# Mutating a nanobody against a YjgF-family protein

The target is a bacterial protein of the YjgF family, annotated as a putative translation initiation inhibitor.

Target sequence: MAPKQVIKTSNAPDPVGPYNQAIKAGDFIYCSGQIAIDPAVNEITCLGDIEKETFQVLKNLAEVLKAGGAKIDDVIKTTIYLTDLSNFQIVNKVYSDFFNIENPPARACVEVSSLPKGVLVEIDCIAFLD

Starting nanobody: QVQLQESGGGLVQAGGSLRLSCAASGRIDDGLKMGWFRQAPGKEREFVAAITLLVGRTYDADSVKGRFAISRDNAKNTVYLQMNSLKPEDTAVYYCAAGGLSEDIKDPNSKLYWGQGTQVTVSS

Folding the sequences together gives this model.
Amino acid sequence: MAPKQVIKTSNAPDPVGPYNQAIKAGDFIYCSGQIAIDPAVNEITCLGDIEKETFQVLKNLAEVLKAGGAKIDDVIKTTIYLTDLSNFQIVNKVYSDFFNIENPPARACVEVSSLPKGVLVEIDCIAFLD
Amino acid sequence: QVQLQESGGGLVQAGGSLRLSCAASGRIDDGLKMGWFRQAPGKEREFVAAITLLVGRTYDADSVKGRFAISRDNAKNTVYLQMNSLKPEDTAVYYCAAGGLSEDIKDPNSKLYWGQGTQVTVSS
């Protein structure tokens, strides 16, 4: 049985609690949810700007995936957490520049009462390395 | 502010190929999108192709799909338009364009940065 691998990179925000940026198990990578922390300054520089928050979130996920040996096109599932579903069209516009429109990942999008640090969006994902 | 420099235009026979280059300099943001438009005499500027810098997602106009390919070299902040199977109808001034995260790179009326243009002439 192949052991679980911890995925870690300084190009994405450091964990602030008992979790890893991602875990690789077999051919799958399980990424923790990301919020719009800019890893260069360890701050949320775009708080409340849904378009810029979404971009930073996806950029952080892309860096974690890269550290795990995956590309964006290897993502098979995303979950989008929003504090306001009226933002979905804006999130979807930014999201569509990252993922393959012809073969997009499976997706869930849900509204939640709040997210860490008062952000508007959080996204997690699962990738499959074939 | 982003500055754009095109190169690679010229005269080519129908059926031939050309490769256009566009180098970006100045303030370059990860969210930047870069692409190409073209304008034939007496016609409006039309979208040709674009690429996102961060992940390399591409967009092509239907009129050039399968014949033109856009690519990037992020180390040089340069995008390329490989133009194959050229037709006289492809004759135009080709403009490099760049737009930020909020801008629609396919819309010539959005707030885009523009290069000076390079002439492509396809003879029969």

The site spans helical target residues E51, K52, F55, K59, A62, I72, K93, V94, S96, D97 and F98, and loop residues F99 to E102. Numbering is sequential along each chain and follows no antibody scheme.

All structures and binding outcomes here are computed, and none has been measured. Each variant is built on the running best, initially the starting nanobody, and its mutations are kept only if it beats that design.

## 1. T52S/L54I

The binder with T52S/L54I is predicted to fall far below the running best. In the starting CDR2, T52 rests against the target's D97, and L54 against the target's F55, K59 and F98. Serine removes a methyl group, while isoleucine moves a branch toward the backbone. Either could spoil the fit, but the variant has no reliable pose to inspect.

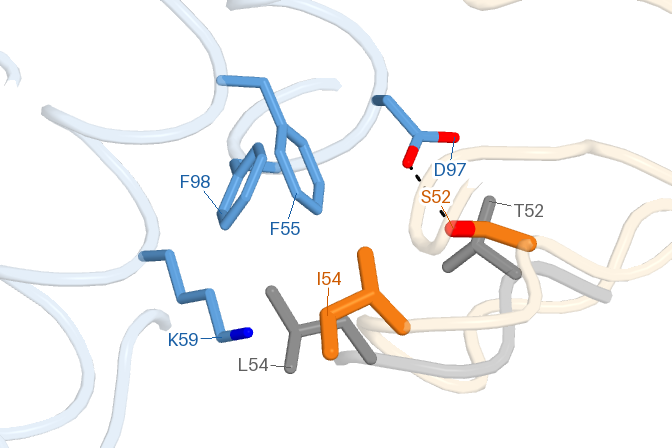
T52S/L54I near target residues F55, K59, D97 and F98, with old side chains gray, new ones orange and the target blue. These views use one predicted model apiece and draw its polar contacts as dashes; the text follows the consensus of the predictions, so the two can differ.

## 2. L101P/K106R

Per the model, L101P/K106R probably enhances recognition of the target, and it becomes the running best. In CDR3, proline keeps leucine's contacts with the target's E51, F55 and V94, while position 106 makes no lasting contact before or after. The binder's D30 and K33 now also lean against their target salt-bridge partners, K59 and D97. Proline might stiffen the loop, but neither mutation can be credited alone.

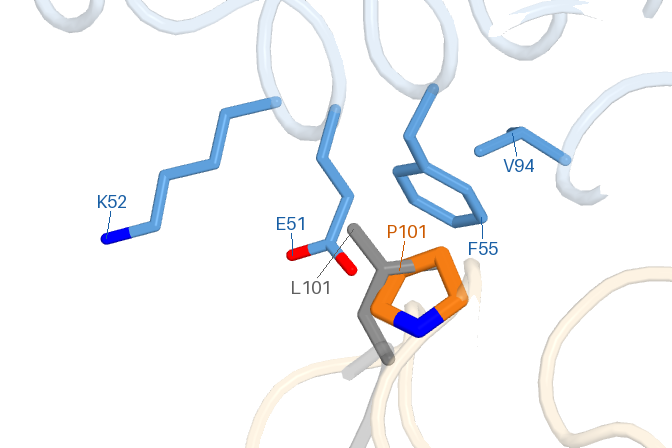
L101P beside target residues E51, K52, F55 and V94.

## 3. L54I/P101L

Should L54I/P101L be made, recognition is expected to deteriorate sharply. The model cannot place this variant with confidence. Leucine at 101 already suited the starting design, so suspicion falls on L54I, whose branching may fit poorly against the target's F55 and F98.

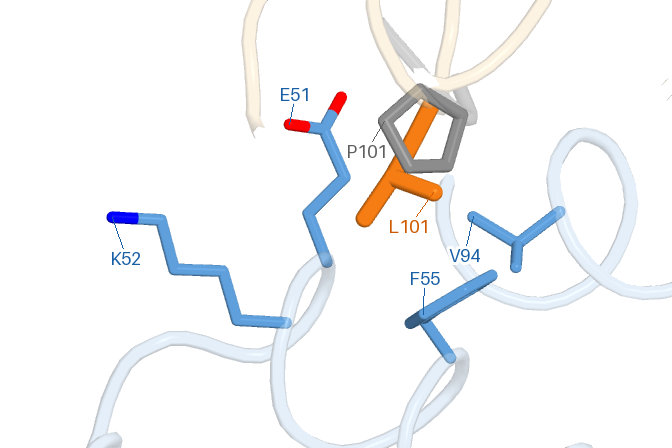
P101L beside target residues E51, K52, F55 and V94.

## 4. L54F/S102N

L54F/S102N is classed as strongly affinity-reducing in the prediction. The binder's S102 hydrogen-bonds to the target's E51 and lies against the target's K93. Asparagine may be too long for that arrangement, and phenylalanine adds bulk at 54. With no dependable pose, their effects cannot be separated.

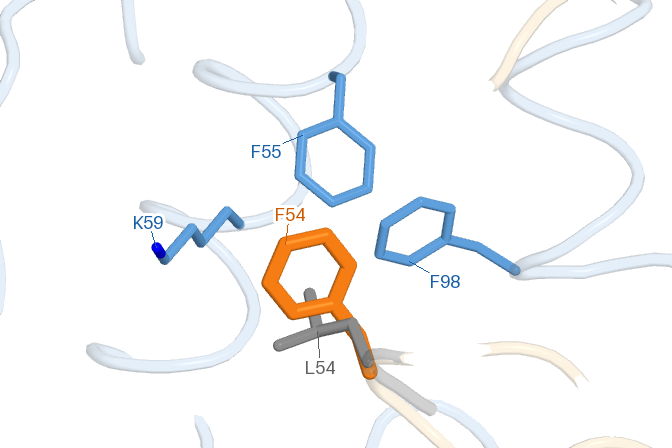
L54F, laid onto the earlier pose, with target residues F55, K59 and F98.

## 5. T52S/R57Y

The binder with T52S/R57Y is predicted to underperform the running best badly. Its R57, in CDR2, previously formed a salt bridge with the target's D73 and a hydrogen bond to the target's F98 backbone. Tyrosine cannot supply that charge, and serine offers the target's D97 less surface than threonine. No convincing complex emerges.

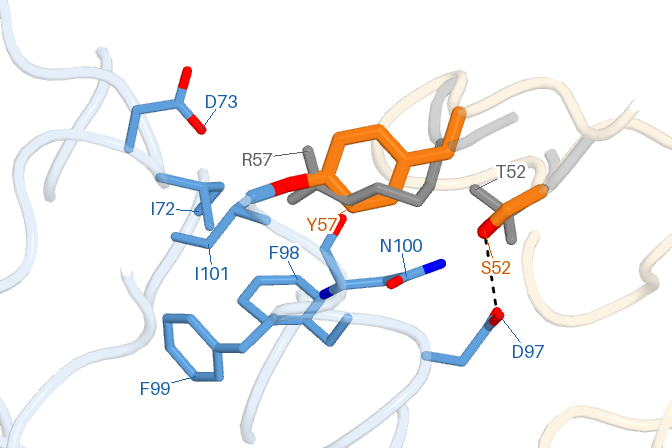
T52S/R57Y near target residues D73, D97, F98 and I101.

## 6. T52G/S102D

Per the model, T52G/S102D probably impairs recognition severely, leaving the binding mode uncertain. Glycine removes the side chain that meets the target's D97. Aspartate puts a negative charge where serine bonded to the target's E51, so repulsion is a plausible contributor.

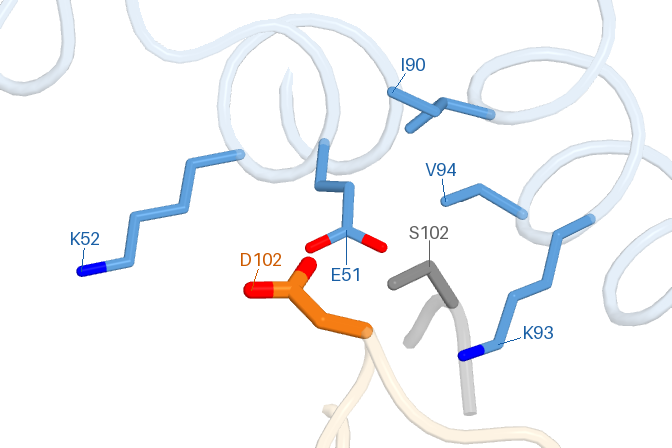
S102D near target residues E51, K93 and V94.

## 7. R57L/P101Q/S102H

Should R57L/P101Q/S102H be made, predicted recognition drops steeply. Leucine cannot reproduce arginine's polar bonds, glutamine brings a polar group toward the target's F55 and V94, and histidine may crowd the target's E51. Any of these could explain why no clear pose is found.

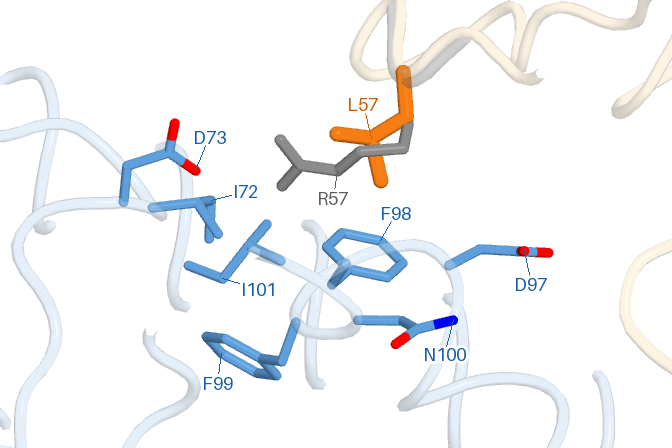
R57L, laid onto the earlier pose, with target residues D73, F98 and I101.

## 8. D30W/G31L/K33H

The computed verdict on D30W/G31L/K33H is a large loss of affinity, with no settled pose. These CDR1 mutations remove the charges that pair binder D30 with target K59 and binder K33 with target D97. Leucine also adds bulk where glycine only grazed the target's F55. The lost salt bridges are a likely, though unisolated, cause.

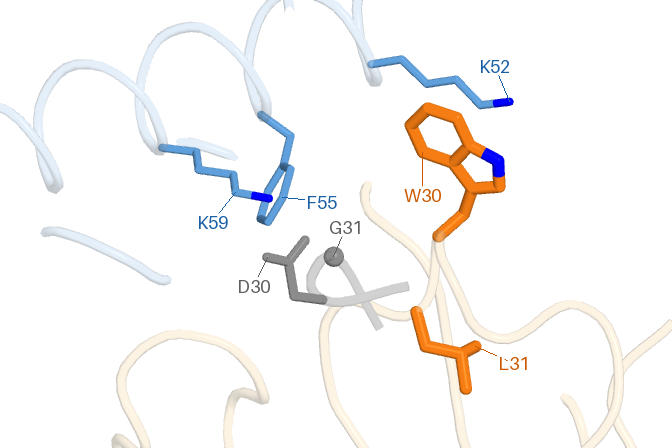
D30W/G31L, laid onto the earlier pose, with target residues K52, F55 and K59.

## 9. D30L/R57E/S102N

The binder with D30L/R57E/S102N is predicted to trail the running best by a wide margin. Leucine cannot form a salt bridge with the target's K59, glutamate would face the like-charged target D73, and asparagine may disturb bonding to the target's E51. The placement is too uncertain to tell which matters most.

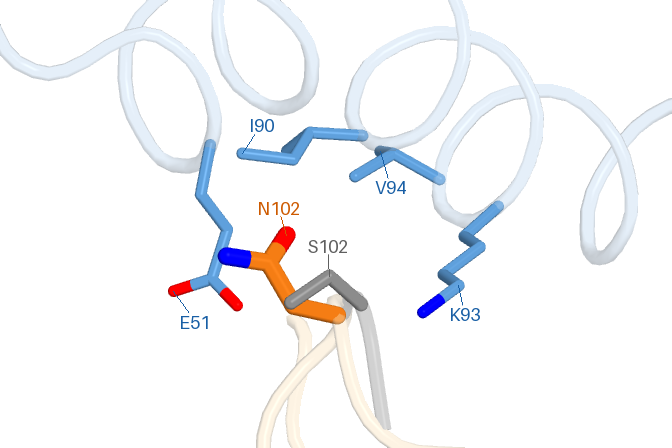
S102N, laid onto the earlier pose, with target residues E51, K93 and V94.

## 10. T52V/S102G

Per the model, T52V/S102G probably weakens recognition greatly, although a pose survives. Valine only brushes the target's D97. Glycine gives up serine's bonds to the target's E51 and makes a backbone hydrogen bond with D97 instead. The binder's Y59 also loses its bond to D97, and its P101 leaves E51. Both mutations remove a hydroxyl, suggesting that small polar groups help seat the loops against these acidic residues.

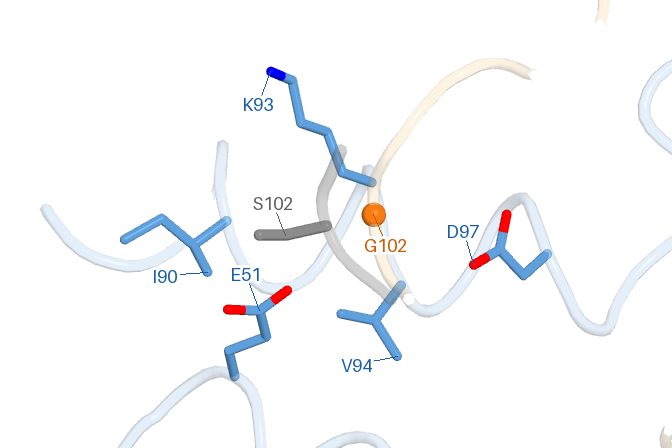
S102G near target residues E51, K93 and D97.

## 11. G31I/T52Y/L54V

Should G31I/T52Y/L54V be made, recognition is expected to decline drastically. Isoleucine and tyrosine add bulk beside the target's F55 and D97, respectively, while valine shortens the reach toward the target's F98. Crowding and lost packing are both possible, as the model finds no trustworthy arrangement.

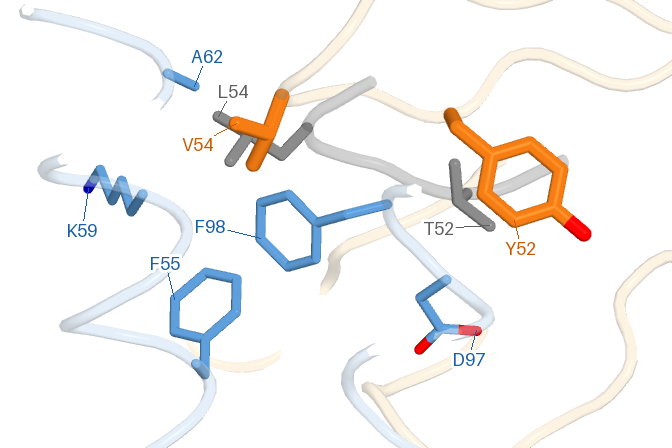
T52Y/L54V near target residues F55, K59, D97 and F98.

## 12. L54F/V55T/Y59N

L54F/V55T/Y59N is predicted to be affinity-reducing, though less severely. Phenylalanine keeps leucine's contacts and reaches the target's A62, and threonine, like valine, touches the target's F98. However, the shorter asparagine loses tyrosine's hydrogen bond to the target's D97, and the binder's T52 slips off D97 too. A ring can evidently fit at 54, so the cost may lie in the looser hold on D97.

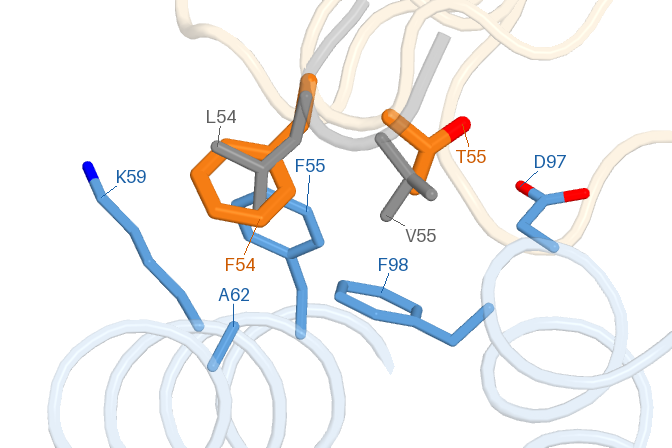
L54F/V55T near target residues F55, A62, D97 and F98.

## 13. L54A/S102R

The binder with L54A/S102R is predicted to do far worse than the running best, and its pose is unresolved. Alanine removes most of the surface that covers the target's F55 and F98. Arginine could in principle pair with the target's E51, but it is much larger than serine and might be repelled by the target's K93.

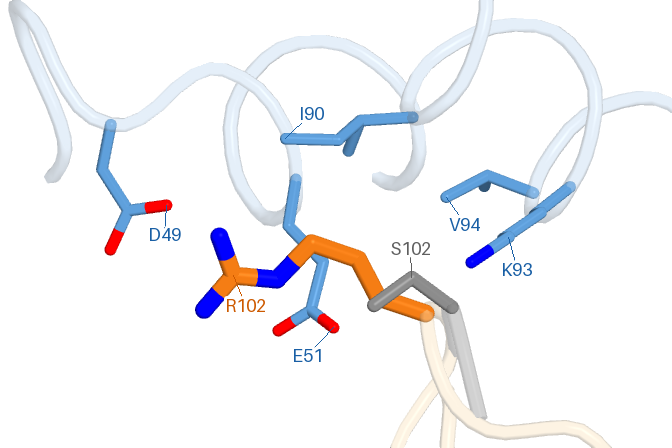
S102R, laid onto the earlier pose, with target residues D49, E51 and K93.

## 14. G31I/P101G

Per the model, G31I/P101G probably damages recognition heavily, and no credible complex forms. Glycine at 101 removes the ring that sits against the target's F55 and V94 and may loosen CDR3. Isoleucine at 31 may be an awkward fit beside F55.

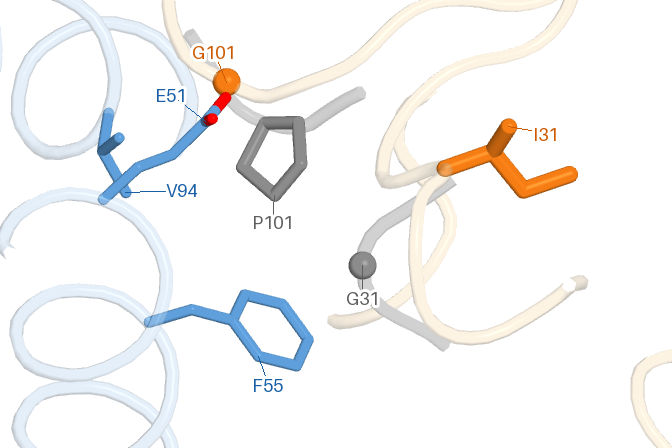
G31I/P101G near target residues E51, F55 and V94.

## 15. G31N/Y59W/P101L

Should G31N/Y59W/P101L be made, recognition is expected to improve, making this the running best. Asparagine rests against the target's F55, which glycine only skimmed. Tryptophan trades tyrosine's hydrogen bond for packing against the target's D97. Leucine keeps proline's contacts and adds the target's K52.

The binder's R57 now lies along the target's D97, F99 and N100, bonding to the F99 backbone, and the binder's S102 gains a backbone hydrogen bond with the target's K93. Broader coverage may explain the gain, but no single mutation is isolated.

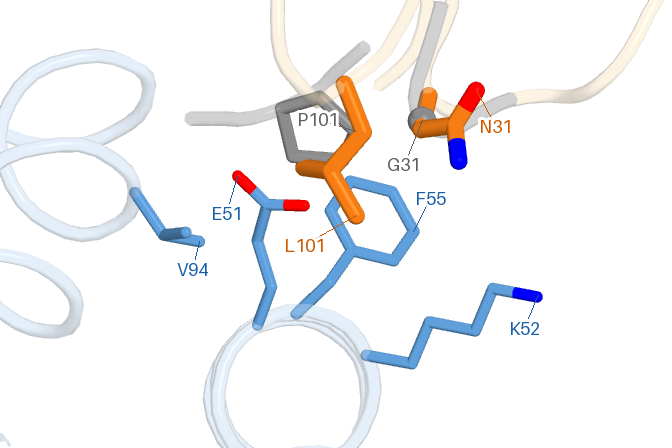
G31N/P101L near target residues E51, K52, F55 and V94.

## 16. L54F/R57F

The model classes L54F/R57F as strongly affinity-reducing and gives no firm pose. Phenylalanine at 57 cannot donate arginine's hydrogen bond to the target's F99 backbone. Since L54F retained a pose in variant 12, R57F is the likelier cause, though both may contribute.

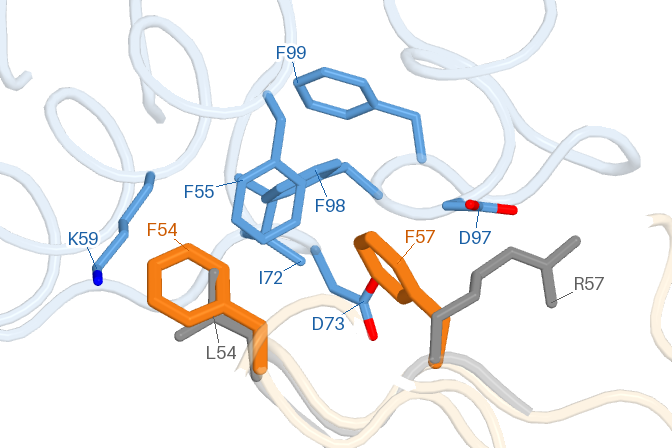
L54F/R57F, laid onto the earlier pose, with target residues F55, D97, F98 and F99.

## 17. N31V/K33Y

The binder with N31V/K33Y is predicted to lag far behind the running best and cannot be placed reliably. Tyrosine removes the charge that pairs with the target's D97, while valine puts a branched side chain beside the target's F55. Either may be responsible.

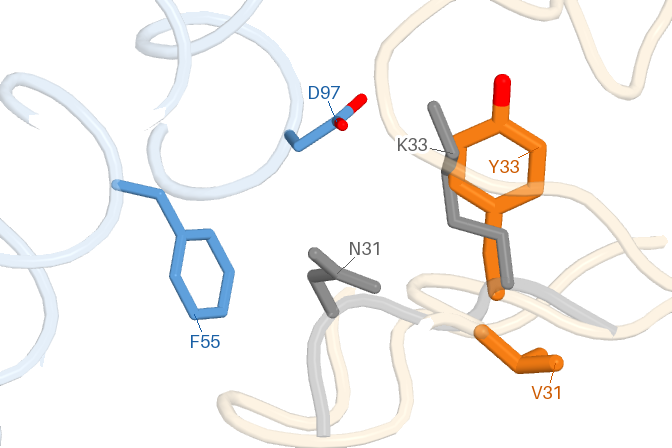
N31V/K33Y, laid onto the earlier pose, with target residues F55 and D97.

## 18. D30N/T52V

Per the model, D30N/T52V probably undermines recognition severely, leaving no well-defined pose. Both mutations roughly preserve shape, but asparagine lacks the charge for the target's K59, and valine lacks threonine's hydroxyl near the target's D97. Shape alone seems insufficient at one or both positions.

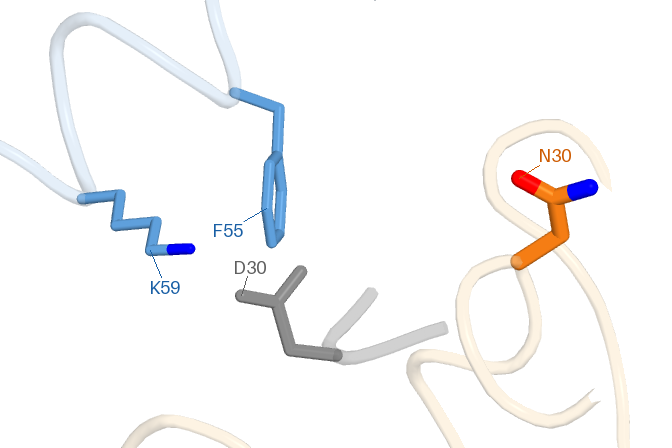
D30N, laid onto the earlier pose, with target residues F55 and K59.

## What the predictions favor

The overall best is variant 15, which differs from the start by G31N/Y59W/K106R, with leucine restored at 101. It is predicted to bind better than the starting nanobody, and its modelled interface is moderately confident.

Final sequence: QVQLQESGGGLVQAGGSLRLSCAASGRIDDNLKMGWFRQAPGKEREFVAAITLLVGRTWDADSVKGRFAISRDNAKNTVYLQMNSLKPEDTAVYYCAAGGLSEDIRDPNSKLYWGQGTQVTVSS

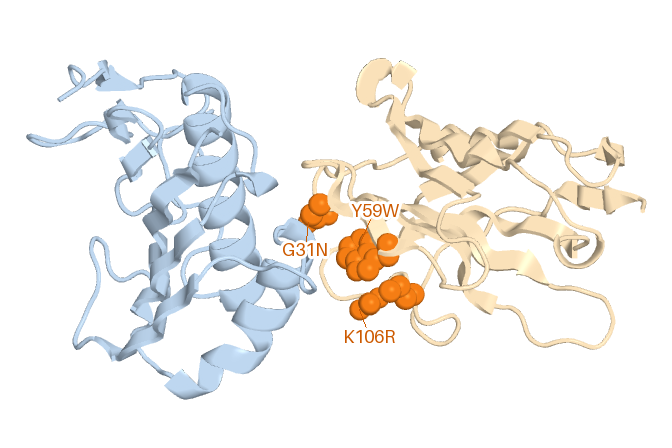
The final complex, with the target pale blue, the binder pale orange and side chains that differ from the start as orange spheres.

Every variant combines mutations, so these preferences are inferences. The predictions favor nonpolar cover for the target's F55, V94 and F98, supplied by the binder's L54, V55 and leucine or proline at 101, with N31 adding contact at F55.

Around that patch, they favor matched polar groups: binder D30 for target K59, binder K33 for target D97, small binder S102 for target E51, and binder R57 for the target backbone around F98 and F99. The target's D97 is also best flanked by threonine at binder position 52 and a large aromatic residue at 59.

The changes to avoid are removing or reversing those charges, replacing T52 or S102, shrinking L54 or branching it nearer the backbone, and placing branched hydrophobic residues at 31. Each appears only in variants predicted to bind much worse.